How does a binder hold a surface that is both oily and charged? This site on a cupin type-2 domain-containing protein from the Terrabacteria group mixes phenylalanines and isoleucines with acidic side chains. Covering the hydrocarbon is favorable, but any polar group that loses its water needs a new partner.

The target sequence is: MILNSEAIKPFDFDGLSIRDFTATLNTSSSLAHIRVLPHTSHRRAWSKESDKYYYVISGQLQFVLDAVEYTLKAGDVCIVSQGHKFSYANTTETPVDLLLIHTPKFNIDAEIFDE

The starting binder, a 126-residue nanobody, is: EVQLLESGGGLVQAGDSLRLSCAASGRPISRYNVGWFRQAPGKEREFVAAISWSGRFTYYADSVKGRFTISRDNAKNTVYLQMNSLKPEDTAIYYCAAVRMYEGPDYDDEDEYSYWGQGTQVTVSS

The predicted pose of the binder on its target:
Amino acid sequence: MILNSEAIKPFDFDGLSIRDFTATLNTSSSLAHIRVLPHTSHRRAWSKESDKYYYVISGQLQFVLDAVEYTLKAGDVCIVSQGHKFSYANTTETPVDLLLIHTPKFNIDAEIFDE
Amino acid sequence: EVQLLESGGGLVQAGDSLRLSCAASGRPISRYNVGWFRQAPGKEREFVAAISWSGRFTYYADSVKGRFTISRDNAKNTVYLQMNSLKPEDTAIYYCAAVRMYEGPDYDDEDEYSYWGQGTQVTVSS
Repeated sequence: MILNSEAIKPFDFDGLSIRDFTATLNTSSSLAHIRVLPHTSHRRAWSKESDKYYYVISGQLQFVLDAVEYTLKAGDVCIVSQGHKFSYANTTETPVDLLLIHTPKFNIDAEIFDE
Repeated sequence: EVQLLESGGGLVQAGDSLRLSCAASGRPISRYNVGWFRQAPGKEREFVAAISWSGRFTYYADSVKGRFTISRDNAKNTVYLQMNSLKPEDTAIYYCAAVRMYEGPDYDDEDEYSYWGQGTQVTVSS
């Protein structure tokens, strides 16, 4: 199966632009692209069910994992294991592009977000 | 399934204020984007206001900007619409509507909302 990115419309999720390639598919894992605009952040969260693999396609991202801050650049990976709390922010003036994989498949009901 | 119940409507005079409540049950309202719509007699239903699941983003129809404020209280499982400086033109049935947090990014489009309350009447006399 081939999916063209132009056929998958991005949507806004709390200020993040997400293209979810597997949203309508019955796959064992999920694959999404996230664009993080300058000065946009993902609030602190964790998954009850899934490991998350964040691959930085381009740009520089401040990533907090288990209360420890990291600076990620293009080519870097952050693995957020099930139950581990994370947040991130684009503190730069250029967009950051991420590839995000969930295994098992993303389930919004298993996602817990802080205030 | 989330169920929505509007309350707080009534008869008021022009210039008065009302606060509408949208109480959720069955599911936490914190998992939903919420909108208010209204329908005056003989008119199509129109967008009034919306608030994102996180509360971070709010949207208003031009006709209500500066007068109405949407808010959420997740501890009470409730979304509010504070309506100030009411006008006779605000007379309508007001509906609360919800859509899951990972769906419906067009907040002013009623077709994006999956769950609807029964409505509460607001009447503003001159």

Nothing here is measured in a lab: the structures and the verdict on each edit are computed predictions. Residues are numbered sequentially along each chain, with no antibody numbering scheme.

At the start, the binder's W53 in CDR2 and M101 and Y102 in CDR3 cover the target's hydrophobic patch of F11, F13, F106, I108 and F113. Binder R27 and R100 form salt bridges with target D109, binder R31 hydrogen-bonds to the nearby target backbone, and CDR2 gathers around target D14. Each variant edits the best binder so far, called the reference, and is compared with it.

Is the R56N, G104I, P105S variant worth synthesizing if the goal is tighter binding?

Prediction: Yes, it is likely worth making, with better computed binding. In CDR2, R56 hydrogen-bonds to the backbone of target D14, and N56 keeps a bond to that residue. In CDR3, two positions without steady contacts join the interface: I104 pairs backbone to backbone with target D12, while S105 rests on target K9 and bonds to the backbone of P10. Binder Y107 also engages target D12 and binder R100 meets target I108, though binder Y102 loses its bond to target D20.

Removing proline may free the loop to lie along the target strand, but no single edit can be credited. All three carry forward in the new reference.

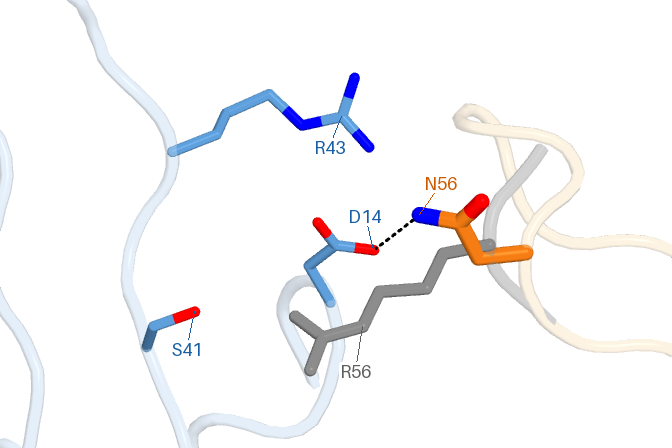
R56N is shown with target D14, S41 and R43, with the old side chain gray, the new one orange and target residues blue. Here and below, any dashes link polar atoms that lie close in one sampled model; the discussion ignores those that don't recur across predictions.

Is F57L with Y107E expected to improve binding, or is it a liability?

Prediction: It is a liability, and the reference stays. In CDR2, F57 lies against target D14 and G15, whereas leucine reaches only D14. In CDR3, Y107 touches and hydrogen-bonds to target D12, whereas glutamate puts a negative charge beside that acid. Repulsion is a plausible cost, and a new bond from binder S52 to target D14 does not rescue the pair.

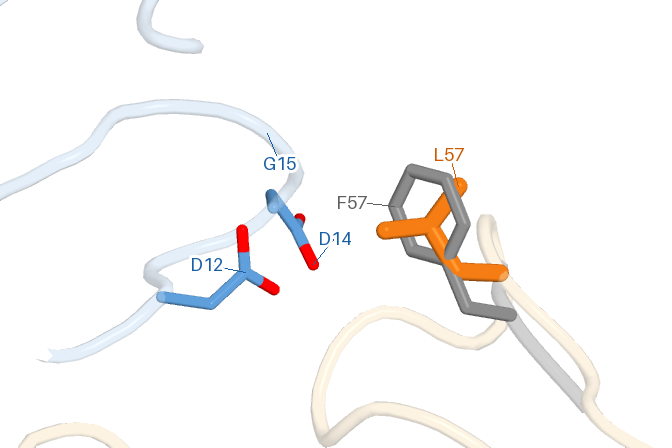
F57L is shown with target D12, D14 and G15.

Is the Y102I, E103L, S105A variant predicted to be the better binder here?

Prediction: No, it is predicted to be far worse. Within CDR3, I102 touches the same target residues as tyrosine: F11, F13, F106 and I108. L103 loses glutamate's glancing contact with target F11, and A105 stays against target K9 but drops the bond to the P10 backbone. Binder R100 also leaves target I108. A smaller side chain on the patch and a missing serine hydroxyl could both matter.

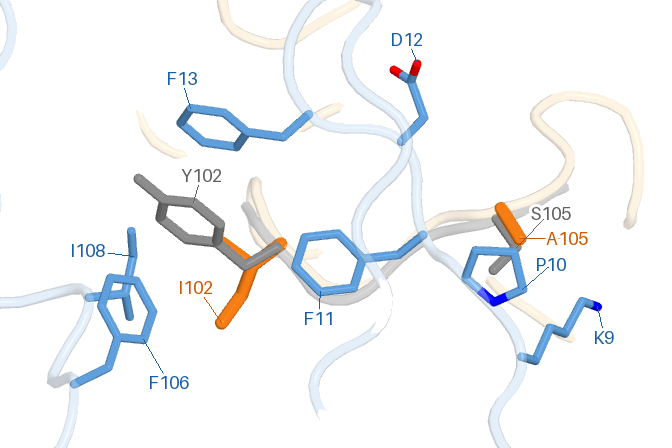
Y102I and S105A appear with target K9, P10, F11, F13, F106 and I108.

Should the R31Y, N56R, S105T variant outperform the reference in predicted binding?

Prediction: No, it underperforms by a wide margin. In the reference, R31 in CDR1 bonds to the backbone of target I108 and E111, N56 to target D14, and S105 to the backbone of target P10. The edits thus alter polar contacts in all three loops. The variant cannot be placed reliably on the target, so its new contacts are unknown.

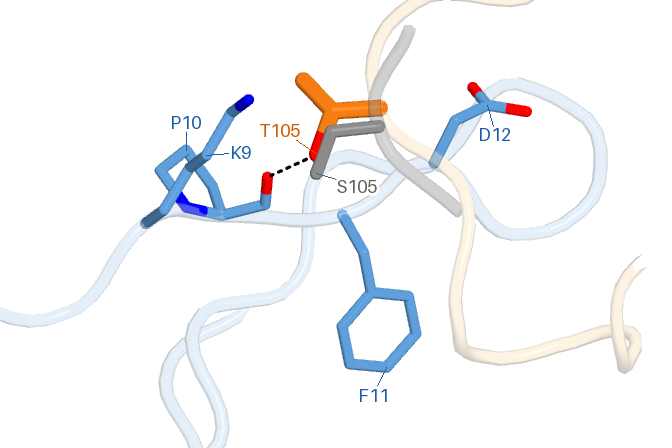
S105T is drawn with target K9, P10, F11 and D12.

Is the F57Y variant expected to bind more tightly than the reference does?

Prediction: No, about as tightly. The tyrosine ring stays against target D14, loses contact with G15 and gains no hydrogen bond through its hydroxyl. This CDR2 position seems to tolerate the extra polar group without profiting from it, and the reference keeps F57.

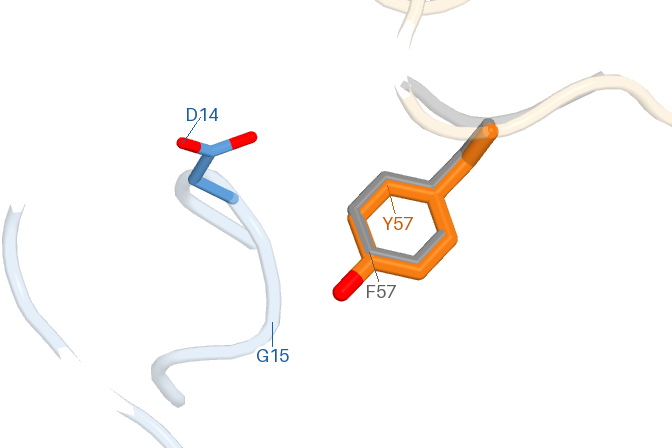
F57Y is shown beside target D14 and G15.

Is the R31E variant worth synthesizing for tighter binding?

Prediction: No, it is expected to bind worse. Arginine donates hydrogen bonds to the backbone of target I108 and E111. A glutamate side chain cannot donate to backbone carbonyls, and it finds no lasting contact. Binder M101 also loses touch with target F113. The missing bonds are the likely cost, perhaps compounded by placing an acid near target D109 and E111.

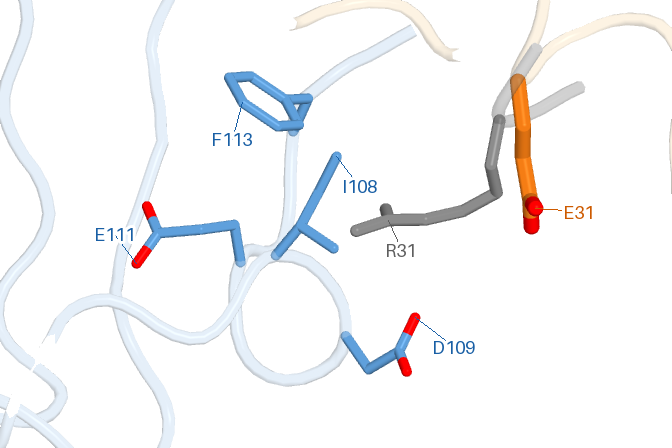
R31E appears with target I108, D109, E111 and F113.

Does M101W improve modelled binding, or is it a liability?

Prediction: It is a liability. Methionine in CDR3 nestles against target F13, I108 and F113. Tryptophan keeps those neighbors and adds target E111, so the contacts alone do not explain the decline. A flexible chain may fit this space better than a broad, rigid ring.

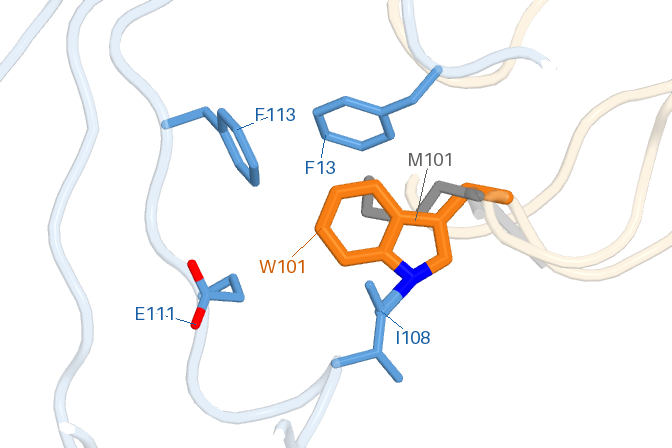
M101W is drawn among target F13, I108, E111 and F113.

Is the R31Y variant predicted to be the better binder?

Prediction: No, it is predicted to be worse. The bonds to the backbone of target I108 and E111 disappear, and tyrosine makes no stable contact in their place. Since tyrosine is neutral, this position evidently suffers even without an added negative charge.

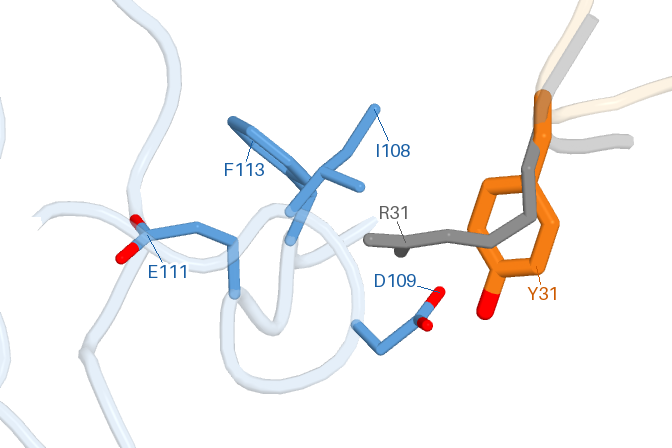
R31Y is shown with target I108, D109, E111 and F113.

Does the R31K variant outperform the reference in computed binding?

Prediction: No, it underperforms. Lysine keeps the positive charge and the bond to the backbone of target E111, but loses the one to I108. Binder R100 also comes away from target I108. Charge alone appears insufficient: arginine's branched guanidinium group can probably span backbone acceptors that lysine's amine cannot reach together.

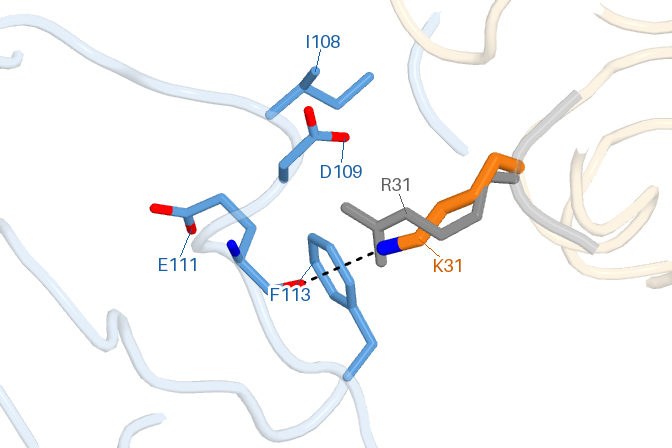
R31K appears beside target I108, D109, E111 and F113.

Is the R31K, I104F variant expected to hold the target more tightly than the reference does?

Prediction: No, far less tightly. In the reference, both positions bond to target backbone, R31 at I108 and E111 and I104 at D12. No trustworthy arrangement emerges for the variant. Because R31K alone costs less, phenylalanine probably adds to the harm, perhaps by disturbing the backbone pairing of CDR3.

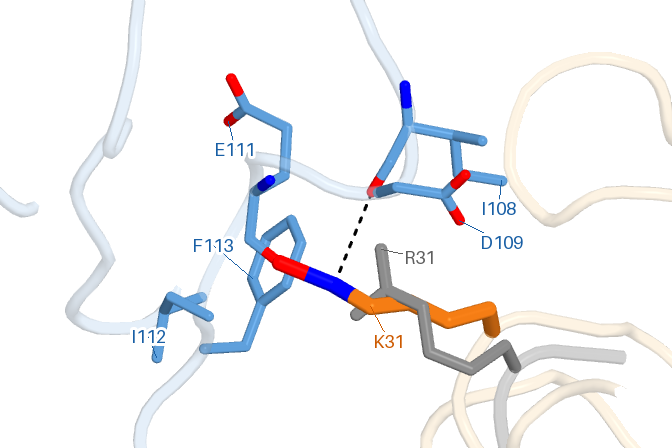
R31K is drawn with target I108, D109, E111, I112 and F113.

Would the R31L, W53E variant be worth making for tighter binding?

Prediction: No, its computed binding is worse. Leucine loses arginine's bonds to the target backbone. In CDR2, W53 lies against target F13, R43 and F113, and glutamate trades that packing for a salt bridge with R43. Binder R100 gains another with target D109. The new ion pairs apparently do not repay the combined losses.

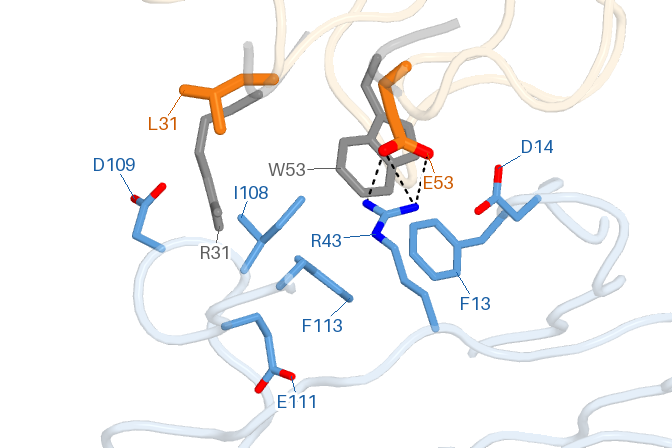
W53E and R31L are shown with target F13, R43, I108, E111 and F113.

Do F57Y, Y102F and S105V together improve predicted binding, or are they a liability?

Prediction: They are a liability. Y57 retains contact with target D14 and G15, and F102 keeps tyrosine's hydrophobic neighbors while adding target F113. V105 touches target K9 and F11 but gives up serine's bond to the P10 backbone. Binder D106 and E112 also lose their salt bridges to target K9. As F57Y alone is neutral, suspicion falls on the other edits and the polar losses around K9.

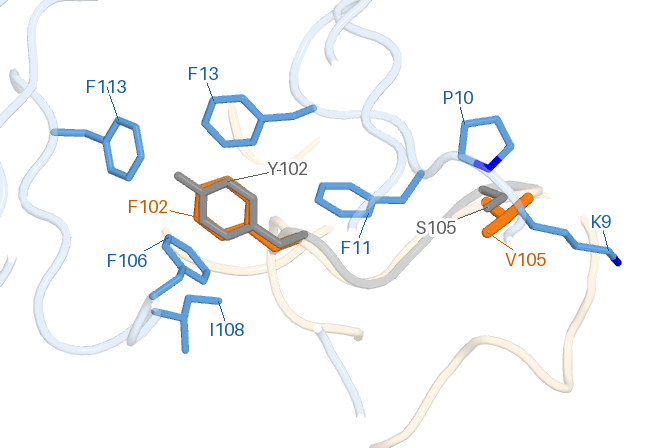
Y102F and S105V appear with target K9, P10, F11, F13, F106, I108 and F113.

Is the E103W variant predicted to be the better binder here?

Prediction: Yes, it is predicted to be far better. Glutamate only grazes target F11, whereas tryptophan settles against both F11 and A23. Next door in CDR3, Y102 gains contact with target I18 and recovers its hydrogen bond to D20. Binder R100 exchanges contact with target I108 for a salt bridge to D109.

This edit comes alone, so it earns the credit. The indole probably covers hydrophobic surface that a carboxylate suits poorly, and it may help seat the rest of the loop. The variant becomes the reference.

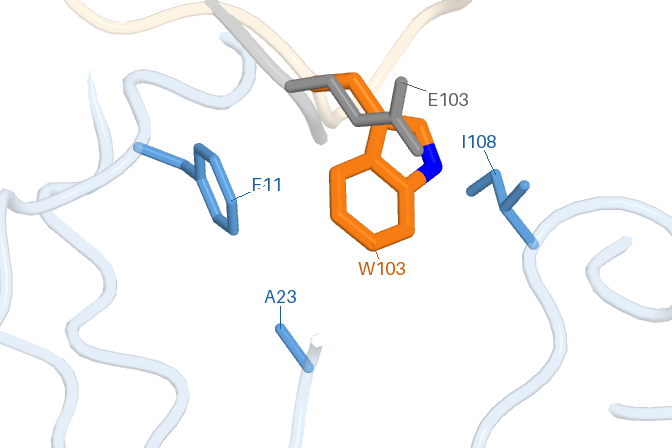
E103W is shown with target F11, A23 and I108.

Should the W53Y, F57N, Y107R variant outperform the reference in modelled binding?

Prediction: No, it falls far short. In the reference, W53 touches target F13, D14, R43 and F113, F57 covers target D14 and G15, and Y107 bonds to target D12. Shrinking one ring and removing the others plausibly strips away packing, but the variant's position is too uncertain to show new contacts.

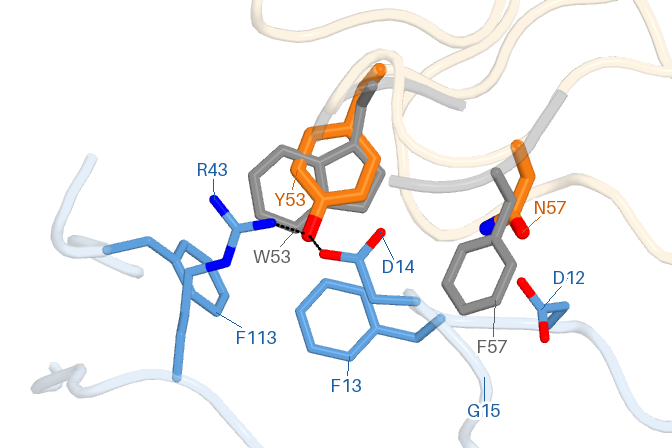
W53Y and F57N are drawn with target F13, D14, G15, R43 and F113.

Is the Y102K variant expected to bind more tightly than the reference does?

Prediction: No, much less tightly. Tyrosine sits among target F11, F13, I18, F106 and I108 and hydrogen-bonds to D20. Lysine could in principle pair with that acid, but no dependable complex is predicted. Losing the ring and putting a charge in such oily surroundings are the likely penalties.

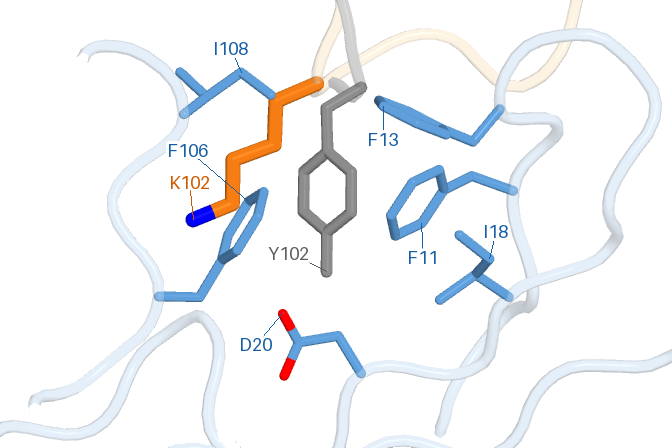
Y102K appears among target F11, F13, I18, D20, F106 and I108.

Is the S54T, Y107R variant worth synthesizing if the goal is tighter binding?

Prediction: No, it is expected to bind far worse. In the reference, S54 in CDR2 bonds to target D14, and Y107 both touches and bonds to target D12. The variant has no reliable placement, leaving the cause unresolved. Both variants containing Y107R fare badly despite offering D12 an opposite charge, though neither isolates that edit.

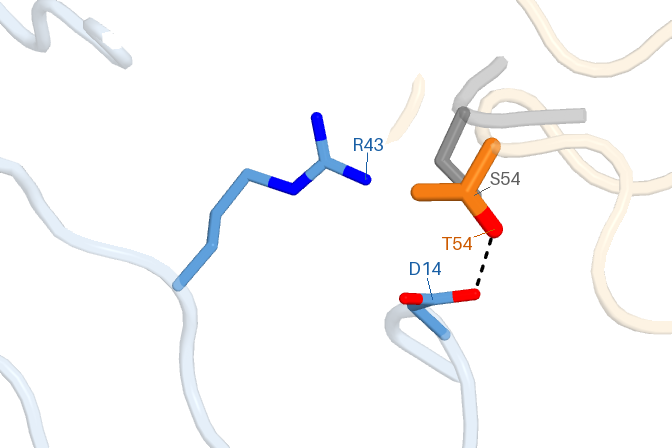
S54T is shown with target D14 and R43.

Is Y107W with S114D expected to improve binding, or is it a liability?

Prediction: It improves computed binding, and both edits carry forward. W107 preserves the hydrogen bond to target D12, presumably through its indole NH, and binder Y59 in CDR2 gains a bond to the same residue. Binder position 114 in CDR3 has no steady target contact as either serine or aspartate. Better organization around D12 is a reasonable explanation, but an indirect contribution from S114D remains possible.

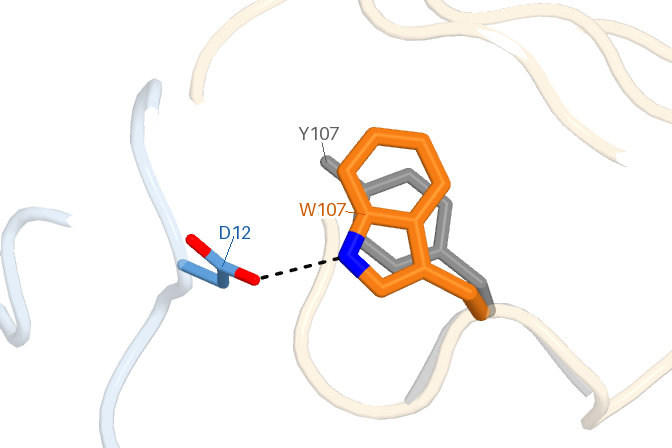
Y107W is drawn beside target D12.

This variant is the best design overall, predicted to bind far better than the start. It carries R56N, E103W, G104I, P105S, Y107W and S114D, and its interface is modelled with confidence.

Its sequence is: EVQLLESGGGLVQAGDSLRLSCAASGRPISRYNVGWFRQAPGKEREFVAAISWSGNFTYYADSVKGRFTISRDNAKNTVYLQMNSLKPEDTAIYYCAAVRMYWISDWDDEDEYDYWGQGTQVTVSS

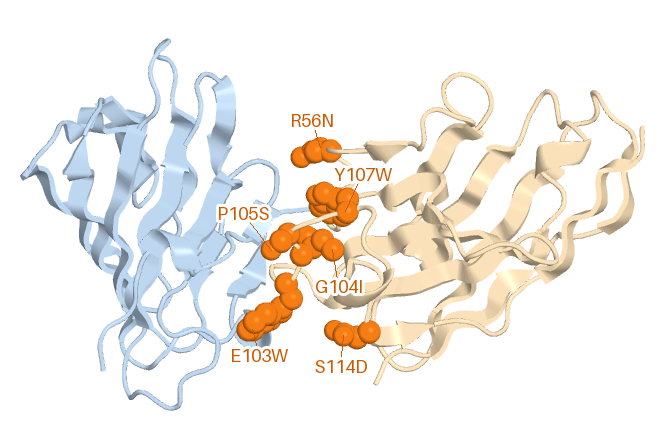
The whole final complex shows the target in pale blue and the binder in pale orange, with side chains that differ from the start as orange spheres.

What, then, does this target want from a binder? The predictions favor a well-fitted hydrophobic center: binder W53 and flexible M101 against target F13 and F113, Y102 within the patch and bonded to target D20, and W103 over target F11 and A23. That last ring gives the clearest gain from a single edit.

Around the center, they favor precise polar partners. Binder R31 holds the backbone of target I108 and E111, while binder I104 and S105 follow the target backbone at D12 and P10. Neutral donors serve the target's acids, with S54 at D14 and aromatic Y59 and W107 at D12. Salt bridges join binder R100 to target D109, and binder D106 and E112 to target K9. Binder position 57 accepts either phenylalanine or tyrosine.

On the binder, the predictions argue against replacing R31, even with lysine, and against tryptophan at 101 or lysine at 102. Less certainly, because those edits come in groups, they also disfavor either charge at 107 and the loss of W53 or S105.